# A Nanobody on a Helix-and-Strand Face: Reading an Interface Residue by Residue

## The face being covered

The surface this binder covers is a mostly greasy patch with polar edges. Helices supply a phenylalanine flanked by charged residues, neighboring strands add more nonpolar side chains and an arginine, and loops offer polar groups and exposed backbone. The target is a DUF5615 domain-containing protein from Bacteroidota; the binder is a nanobody, which makes its contacts through three loops, CDR1, CDR2 and CDR3.

Target sequence: MRFLVDECTGTSVADWLKNENHDVYSVFEQWRGASDDAILEKCHQENYILISSDKDFGEMVFRNQKVHSGIILLRCSPNNFAKRIEVLSKLLKNYSDKLENNFVVVSNENVRIVEVN

Starting nanobody sequence: QVQLQESGGGLVQAGGSLRLSCAASGRTSDLVLVGWFRQAPGKEREFVATILLILGFTYYTDSVKGRFTISRDNAKNTVYLQMNSLKPDDTAVYYCAATTKLPRKQELPENWSYWGQGTQVTVSS

Structure prediction before any mutation:
């Protein structure tokens, strides 16, 4: 799968996804300082699923009705790398066919998949 | 299947306040948006406000910003519309509505799957 990991989510998530044989774009490593609008546009144009812990992307989709190729919003502890990877691993194992074009919120052990139309 | 029931409408003088309630029942766990539309006599149903249930984000039509507040009580499966500084132009039947998907254009009534029966709000000058 193709993922873009935003700057605040960091390189550890991006590196883990690369080791799992995904095509990964790391904003921290490759596009530091990119605006949220530019990030969403790139994800749509290049078919990346955005992984972010920044609620602003959810707000942009909700209020501004922005088009995207899928968003995974991580709402788990930012200082617990092992928990974030556990959550992502379970998400990719159990819901991989429901991630594209959808808005996904993941918090601890809870997953909510919101279809966007 | 979801059922929506509005309450709290009535007659109020201009400058007054009302609080509308929308109680949801049935399969409410799949709801994404709950919102309010209104319809004045001879006019099309128009968007008023909505709340994204999972994250609590709110969105308002321009004419009600600063006067109306949408909120939720998840324990009661209820969404509220607090209407302050009411004007005669706010007179309408107010409808609660809900979606199970996030629509591209949330202001369009045809993008909403569930509707209540409506509650009358009348603002006298």
């Amino acid at each position: 799968m193709r993922f873009l990991v935003d700057e605040c989510t960091g390189t550890s998530v991006a590196d883990w996804l690369k080791n799992e044989n995904h095509d990964v774009y790391s904003v921290f490593e490759q596009w530091r300082g990119a605006s949220d609008d530019a990030i969403l546009e790139k994800c749509h144009q290049e078919n990346y699923i955005l992984i972010s812990s920044d609620k602003d992307f959810g707000e942009m989709v909700f209020r501004n009705q922005k088009v995207h190729s899928g968003i995974i919003l991580l709402r788990c502890s930012p200082n617990n790398f092992a928990k974030r990877i556990e959550v992502l691993s379970k998400l990719l194992k159990n819901y991989s066919d429901k991630l594209e074009n959808n808005f996904v919120v993941v918090s601890n052990e809870n997953v909510r998949i919101v279809e966007v139309n | 299947q979801v059922q929506l029931q509005e309450s709290g409408g009535g007659l109020v003088q201009a400058g007054g306040s009302l609080r509308l309630s929308c109680a949801a029942s049935g399969r409410t766990s799949d709801l994404v948006l709950v919102g309010w539309f209104r319809q004045a006599p001879g006019k099309e149903r128009e968007f008023v406000a909505t709340i994204l249930l999972i994250l609590g984000f709110t969105y308002y039509t321009d004419s009600v910003k600063g006067r109306f507040t949408i909120s939720r009580d998840n324990a009661k499966n209820t969404v509220y519309l607090q209407m302050n500084s009411l004007k005669p132009d706010d007179t309408a039947v107010y409808y609660c509505a809900a979606t199970t998907k996030l629509p591209r254009k949330q202001e369009l009534p045809e993008n909403w799957s569930y509707w209540g029966q409506g509650t009358q709000v009348t603002v006298s000058s």

Numbering simply counts along each chain, not by an antibody scheme. Structures and binding effects alike are computed, with a model judging each interface; nothing here is measured, and whether any design truly binds is unknown.

On the target, Lys55, Gly58, Glu59, Phe62 and Arg63 lie in helices; Leu73, Phe103, Val105, Arg112 and Val114 lie in strands; Gln65, Glu115, Val116 and Asn117 lie in loops. Each candidate below changes the running best, which at first is the starting nanobody. A candidate predicted to be better replaces it; otherwise the running best stays as it was.

## CDR2, CDR1 and the Phe62 helix

The first candidate carries Leu55Gly/Gln106Ile. In CDR2, binder Leu55 rests on target Leu73 and Phe103; in CDR3, the Gln106 side chain hydrogen-bonds to the backbone of target Phe62. Leu55Gly/Gln106Ile is predicted to be strongly unfavorable for binding. The model finds no placement it trusts, so new contacts cannot be read. A likely reason is that glycine has no side chain to cover the nonpolar strands, while isoleucine cannot hydrogen-bond through its side chain.

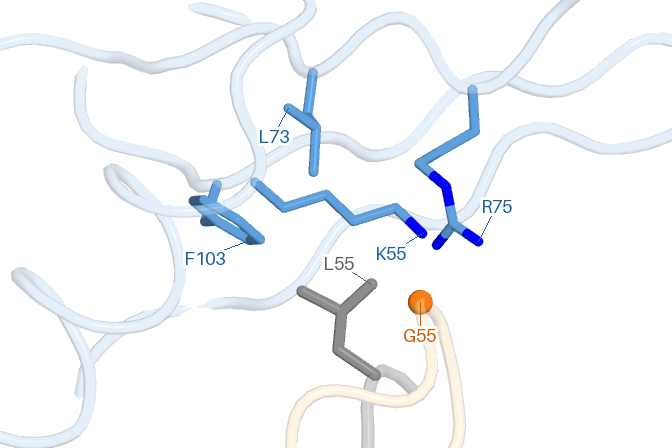
Close-up of Leu55Gly, with the old side chain in gray, the new one in orange, and the target's Lys55, Leu73, Arg75 and Phe103 in blue. Dashes in these pictures mark polar contacts in a single prediction; only those that persist from model to model count as bonds in the text.

The next candidate carries Leu55Tyr/Thr58Ile, both in CDR2. Leu55 has the strand contacts just described, and the backbone of binder Thr58 hydrogen-bonds to target Arg63. The modeled complex suggests that Leu55Tyr/Thr58Ile, versus the running best, loosens binding to the target. Tyr55 actually reaches more of the target (Lys55, Leu73, Arg75, Phe103 and Val105), but Ile58 loses the bond to Arg63 and only grazes Phe62. That lost bond may outweigh the added contact, though the pair is not separated.

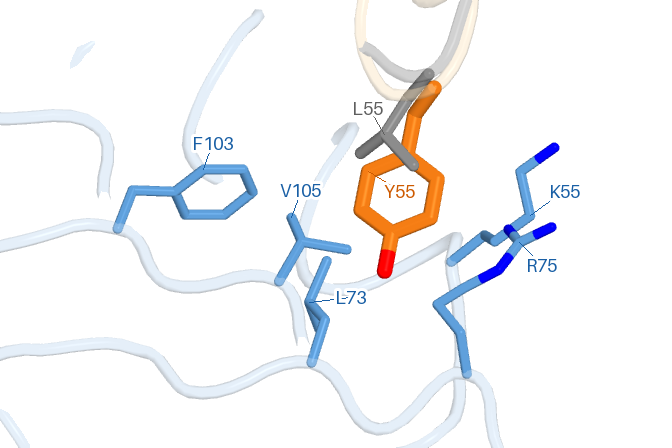
Close-up of Leu55Tyr beside the target's Lys55, Leu73, Arg75, Phe103 and Val105.

Leu33Tyr/Glu107Ser comes next. Binder Leu33, in CDR1, sits against target Phe62, and binder Glu107, in CDR3, hydrogen-bonds to target Gln65. Outcome of Leu33Tyr/Glu107Ser: predicted to destabilize the complex with the target, by a wide margin. The model no longer settles on a reliable arrangement. Tyrosine is bulkier than leucine and brings a polar hydroxyl, either of which could disturb the contact with Phe62; the shorter serine may also fail to reach Gln65.

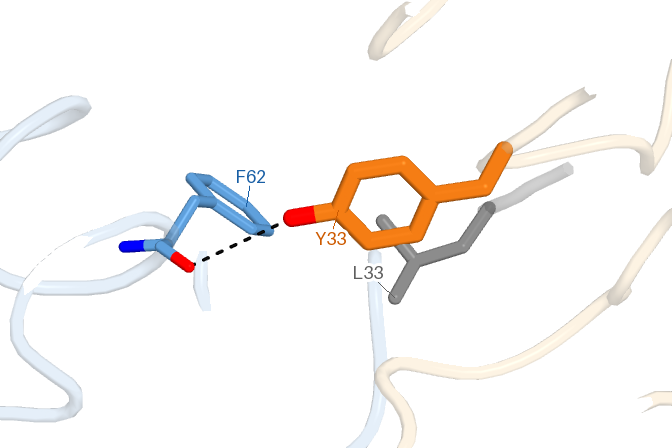
Close-up of Leu33Tyr beside the target's Phe62.

Another candidate pairs Phe57Tyr in CDR2 with Arg104Asp in CDR3. Phe57 lies over target Lys55, Gly58, Glu59 and Phe62, while Arg104 makes only slight contact with Gln65 and Asn117. Phe57Tyr/Arg104Asp is predicted to be strongly unfavorable for binding. Again there is no dependable pose to inspect. Tyrosine keeps the aromatic ring but adds a polar group, and aspartate reverses the charge at 104; either could contribute.

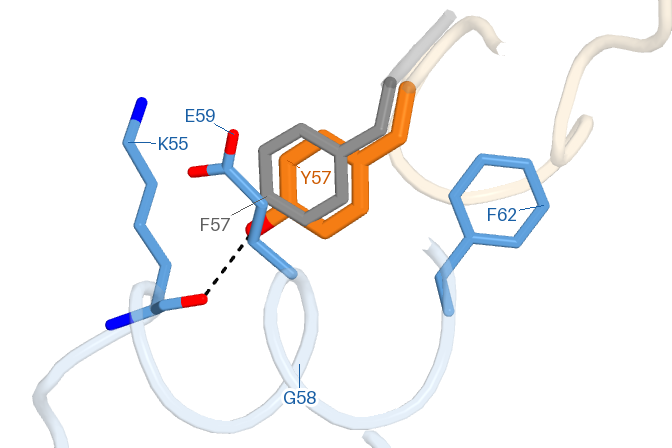
Close-up of Phe57Tyr beside the target's Lys55, Gly58, Glu59 and Phe62.

Leu52Ile/Arg104Lys looks gentler on paper. Binder Leu52, in CDR2, touches target Phe62, and Arg104 is the same lightly engaged CDR3 residue as before. The modeled complex suggests that Leu52Ile/Arg104Lys, versus the running best, greatly loosens binding to the target. The predicted arrangement is too uncertain to interpret. Isoleucine matches leucine in size and polarity, and lysine keeps arginine's positive charge, so simple chemistry does not explain so large a drop.

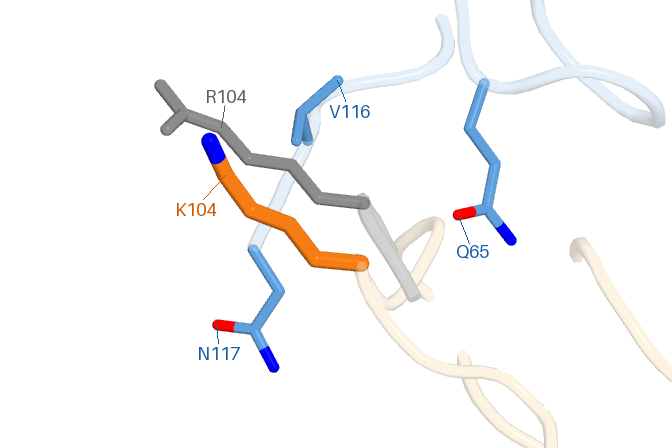
Close-up of Arg104Lys beside the target's Gln65, Val116 and Asn117.

Leu33Glu/Ile51Phe returns to the neighborhood of target Phe62. Leu33 rests on that ring, and binder Ile51, in CDR2, brushes it. Outcome of Leu33Glu/Ile51Phe: predicted to destabilize the complex with the target severely. No trustworthy contacts emerge. A negative charge is a poor replacement for a nonpolar side chain facing an aromatic ring, which is the likeliest problem, although the larger Phe51 may add to it.

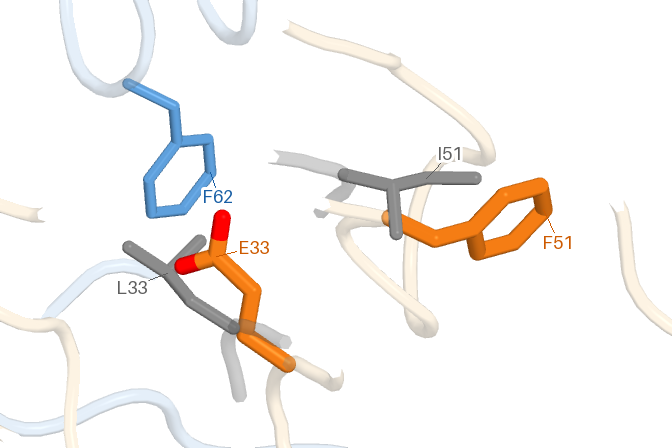
Close-up of Leu33Glu and Ile51Phe beside the target's Phe62.

Ser29Asp/Leu33Phe changes CDR1 twice. Ser29 lightly meets target Arg112, and Leu33 again covers Phe62. Ser29Asp/Leu33Phe is predicted to be very unfavorable for binding. The model gives no firm pose. Phe33 remains nonpolar, so polarity cannot be the fault there; its larger ring may simply not fit. Asp29 could in principle attract Arg112, so its part in the result is unclear.

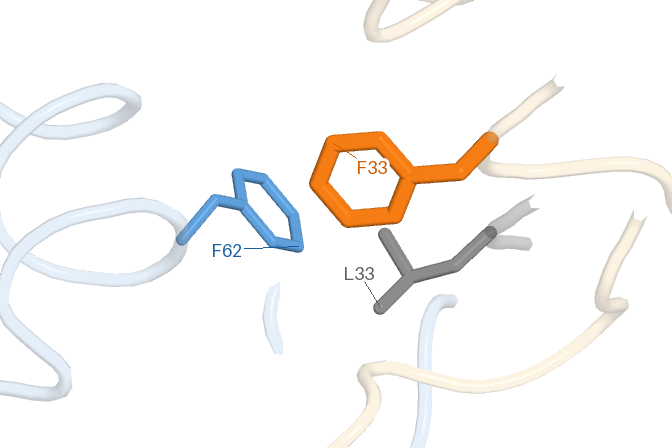
Close-up of Leu33Phe beside the target's Phe62.

## CDR1 and the Arg112–Val114 strand

Asp30Ala/Val32Met also lies in CDR1. The backbone of binder Asp30 hydrogen-bonds to target Arg112, and Val32 nestles against Val114. The modeled complex suggests that Asp30Ala/Val32Met, versus the running best, loosens binding to the target. Ala30 has no lasting contact, neighboring Leu31 also loses its backbone bond to Arg112, and Met32 meets Arg112, Ile113 and Val114 only lightly. CDR3 gains some nonpolar contact, with Leu102 reaching Phe62 and Val114. Methionine's greater length may suit this spot less well than compact valine.

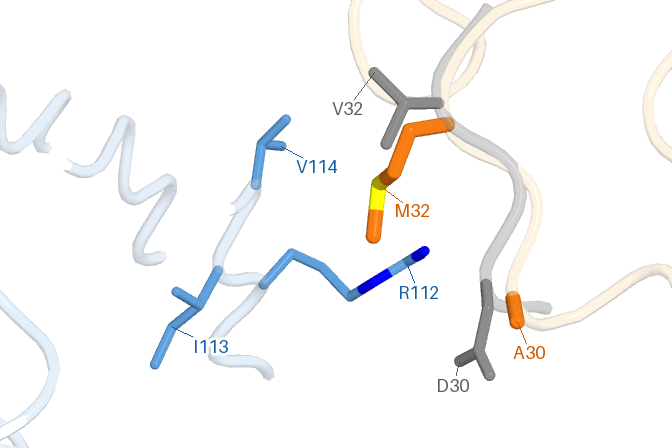
Close-up of Val32Met and Asp30Ala beside the target's Arg112, Ile113 and Val114.

## CDR3 beside the Gln65 loop

Pro103Leu/Gln106Arg changes two CDR3 residues. Pro103 lightly touches target Asn117, and the Gln106 side chain hydrogen-bonds to the backbone of Phe62. Outcome of Pro103Leu/Gln106Arg: predicted to stabilize the complex with the target, a plain improvement, and this candidate becomes the running best. The Arg106 side chain now bonds to the backbones of both Phe62 and Arg63 and lies along Gln65, while the backbone of Leu103 bonds to Gln65. Leu102 also gains contact with Phe62 and Val114. Arginine's longer, hydrogen-bonding side chain plausibly helps, but Leu103 arrives with it and may share the credit.

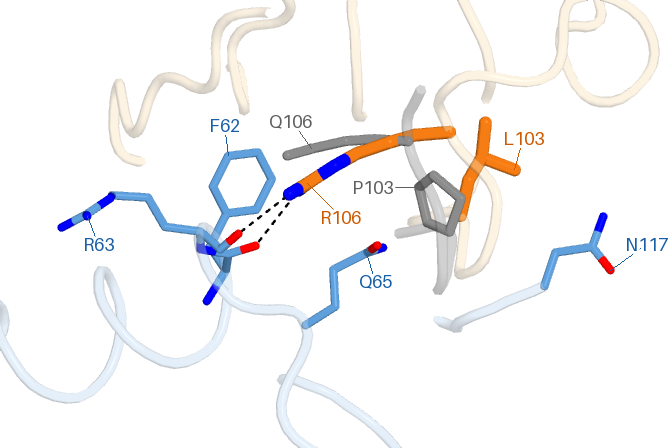
Close-up of Gln106Arg and Pro103Leu beside the target's Phe62, Arg63, Gln65 and Asn117.

## The aromatic at position 57 and the tip of CDR3

Asp30Pro/Phe57Trp builds on that design. Asp30 now only skims target Arg112, and Phe57 still covers Lys55, Gly58, Glu59 and Phe62. Asp30Pro/Phe57Trp is predicted to be favorable for binding, plainly so, and is carried forward as the running best. Trp57 keeps Gly58, Glu59 and Phe62 and adds Leu73 and Phe103, while Pro30 touches Arg112 as lightly as Asp30 did. Tryptophan's larger aromatic surface is the likelier contributor, though the pair is never split.

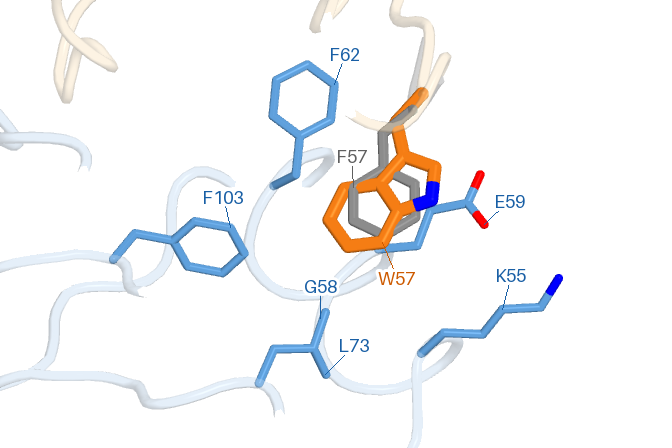
Close-up of Phe57Trp beside the target's Lys55, Gly58, Glu59, Phe62, Leu73 and Phe103.

Leu55Tyr/Leu102Phe brings tyrosine back to position 55. Leu55 now lies against target Phe103 and Val105. Leu102, in CDR3, touches Phe62, Phe103, Val114 and Val116, and its backbone pairs with the backbones of Glu115 and Asn117. The modeled complex suggests that Leu55Tyr/Leu102Phe, versus the running best, greatly loosens binding to the target. No clear pose survives. Leu102 is already well surrounded, so a bulkier aromatic ring may not fit, but Tyr55 remains a second suspect.

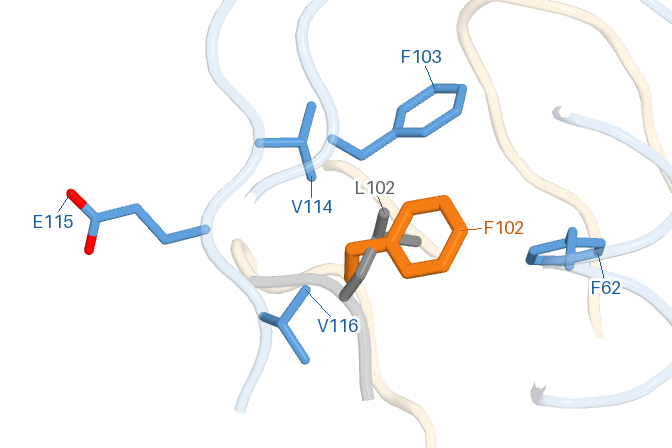
Close-up of Leu102Phe beside the target's Phe62, Phe103, Val114, Glu115 and Val116.

Leu102Val/Arg104Gln tries a smaller residue at 102. Leu102 has the contacts just listed; Arg104 now lies on target Asn117 and pairs with it backbone to backbone. Outcome of Leu102Val/Arg104Gln: predicted to destabilize the complex with the target, again heavily. Val102 keeps its backbone pairing but touches only Val114, and Gln104 exchanges Asn117 for Val116. Valine's smaller side chain probably leaves the nonpolar patch less covered, with the lost pairing at 104 a possible second cost.

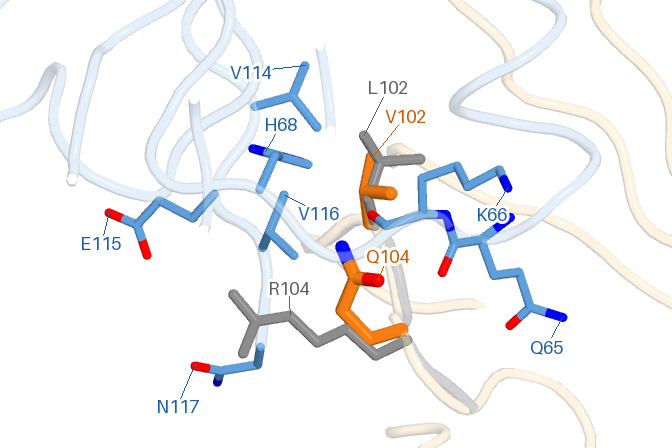
Close-up of Leu102Val and Arg104Gln beside the target's Gln65, Lys66, His68, Val114, Glu115, Val116 and Asn117.

## The middle of CDR2

Leu52Met/Gly56Asp sits wholly in CDR2. Leu52 touches target Phe62, while Gly56 has no lasting target contact. Leu52Met/Gly56Asp is predicted to be favorable for binding, a plain gain, and becomes the running best. Met52 reaches both Phe62 and Phe103, and Ile54 gains Val105, although Leu55 loses Phe103. Asp56 still meets nothing steadily. The contacts therefore point toward methionine's longer nonpolar side chain, without ruling out a role for Asp56.

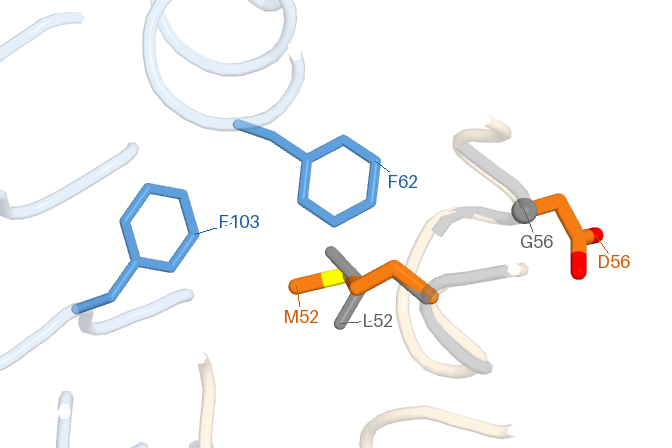
Close-up of Leu52Met and Gly56Asp beside the target's Phe62 and Phe103.

Met52Leu/Arg106Phe restores the earlier leucine at 52 and changes CDR3 as well. Met52 spans target Phe62 and Phe103; the Arg106 side chain bonds to the backbones of Phe62 and Arg63, and its own backbone bonds to Gln65. The modeled complex suggests that Met52Leu/Arg106Phe, versus the running best, greatly loosens binding to the target. Leu52 keeps only Phe62. Phe106 lies on Phe62 and Gln65 and retains the backbone bond, but its nonpolar side chain cannot replace arginine's hydrogen bonds, a probable major loss.

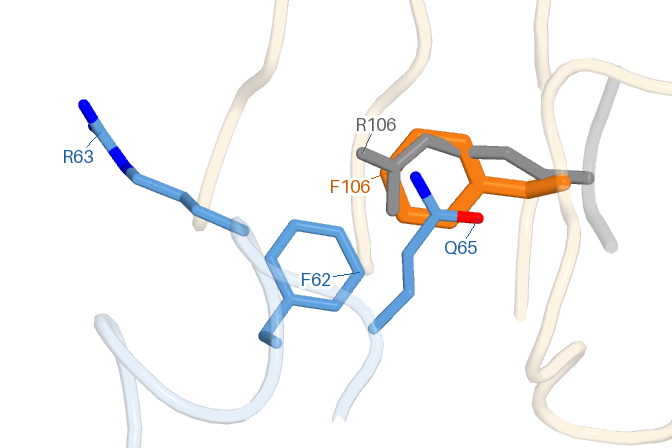
Close-up of Arg106Phe beside the target's Phe62, Arg63 and Gln65.

Met52Gly/Trp57Phe trims two CDR2 side chains. Met52 has the two phenylalanine contacts, and Trp57 spreads over target Lys55, Gly58, Glu59, Phe62, Leu73 and Phe103. Outcome of Met52Gly/Trp57Phe: predicted to destabilize the complex with the target by a large amount. Gly52 hardly meets Phe62, and Phe57 retreats to Gly58, Glu59 and Phe62. Less nonpolar surface is the natural explanation, with the two losses inseparable.

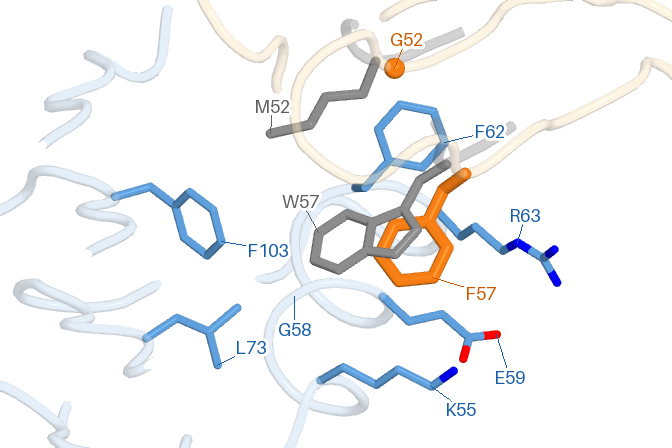
Close-up of Trp57Phe and Met52Gly beside the target's Lys55, Gly58, Glu59, Phe62, Arg63, Leu73 and Phe103.

Ile54Gln/Lys105Ser spans CDR2 and CDR3. Ile54 lies against target Val105 and Arg112; Lys105 has slight contact with Gln65. Ile54Gln/Lys105Ser is predicted to be strongly unfavorable for binding. Gln54 keeps Arg112 but loses Val105, while Ser105 touches Gln65 as weakly as lysine did. A polar amide is a poor match for valine, making position 54 the likelier source of trouble.

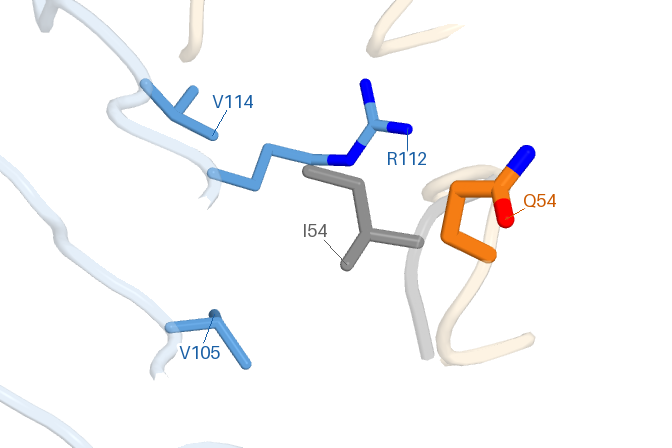
Close-up of Ile54Gln beside the target's Val105, Arg112 and Val114.

## CDR1 and its border with CDR2

Leu31Ile/Leu33Arg returns to CDR1. Leu31 now only skirts target Arg112, and Leu33 still rests on Phe62. The modeled complex suggests that Leu31Ile/Leu33Arg, versus the running best, loosens binding to the target dramatically. The model offers no pose worth reading. Ile31 is a mild change, whereas Arg33 puts a long, charged side chain where a nonpolar one faced an aromatic ring, so it is the stronger suspect.

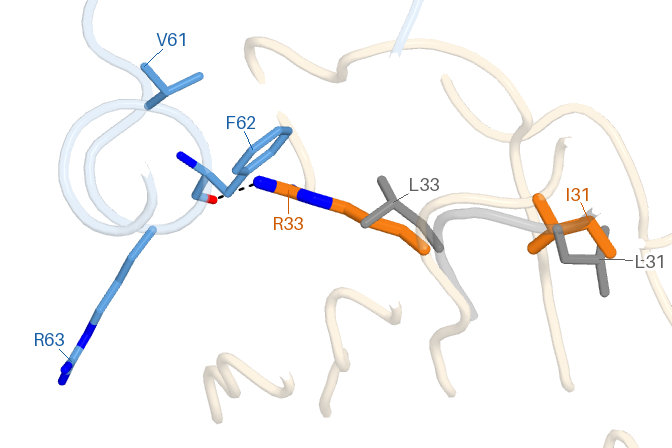
Close-up of Leu33Arg and Leu31Ile beside the target's Val61, Phe62 and Arg63.

Val32Tyr/Thr50Trp enlarges one residue in each of two loops. Val32, in CDR1, sits on target Val114, and Thr50, in CDR2, lightly meets Phe62. Outcome of Val32Tyr/Thr50Trp: predicted to destabilize the complex with the target profoundly. The placement becomes unreliable. Both new side chains are much larger and aromatic, so crowding is a reasonable inference, but the blame cannot be divided.

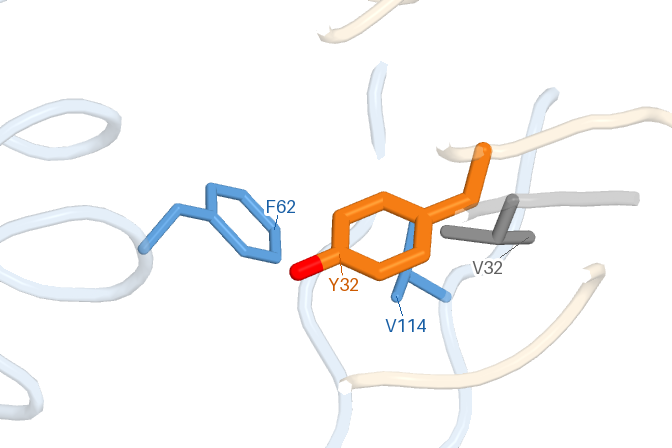
Close-up of Val32Tyr beside the target's Phe62 and Val114.

## The assembled interface

The overall best is therefore the candidate that introduced Leu52Met/Gly56Asp. It differs from the start by Asp30Pro, Leu52Met, Gly56Asp, Phe57Trp, Pro103Leu and Gln106Arg, and is predicted to bind far better than the start.

Best nanobody sequence: QVQLQESGGGLVQAGGSLRLSCAASGRTSPLVLVGWFRQAPGKEREFVATIMLILDWTYYTDSVKGRFTISRDNAKNTVYLQMNSLKPDDTAVYYCAATTKLLRKRELPENWSYWGQGTQVTVSS

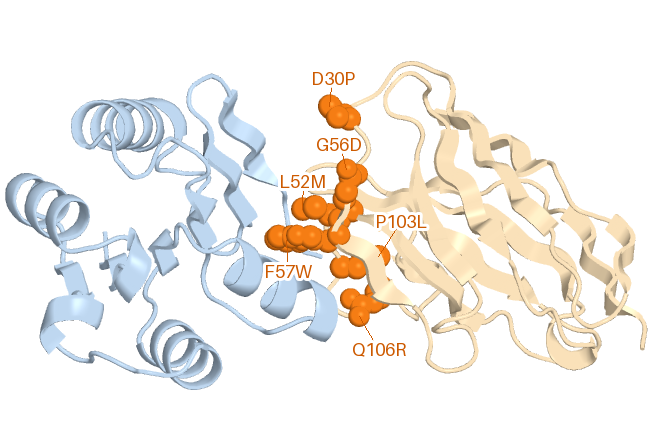
The whole complex, with the target in pale blue, the binder in pale orange, and the side chains that differ from the start as orange spheres.

## What this target wants from a binder

The predictions favor a nonpolar core around target Phe62, Phe103 and the nearby strands. Leucine at 33 is the safest choice: tyrosine, glutamate, phenylalanine and arginine all accompany large predicted losses. Leucine also suits 102, where both a larger and a smaller residue coincide with failure. Position 52 appears to favor methionine, and 57 a broad aromatic, with tryptophan ahead of phenylalanine and tyrosine. Compact valine at 32, isoleucine at 54 and leucine at 55 are worth keeping; extra contact from Tyr55 does not bring a predicted gain.

At the polar edge, arginine at 106 can bond to the backbones of Phe62 and Arg63, a role neither isoleucine nor phenylalanine can fill. Glu107 bonding to Gln65, Lys101 forming a salt bridge with Glu115, and the backbone bond from Thr58 to Arg63 also merit preserving. Arginine at 104 is sensible to retain, since aspartate, lysine and glutamine all appear only in losing pairs.

What to avoid is charge or excess bulk against Phe62, and shortened side chains over the nonpolar patch. Because every candidate changes two residues, these remain preferences to test one at a time, not settled rules.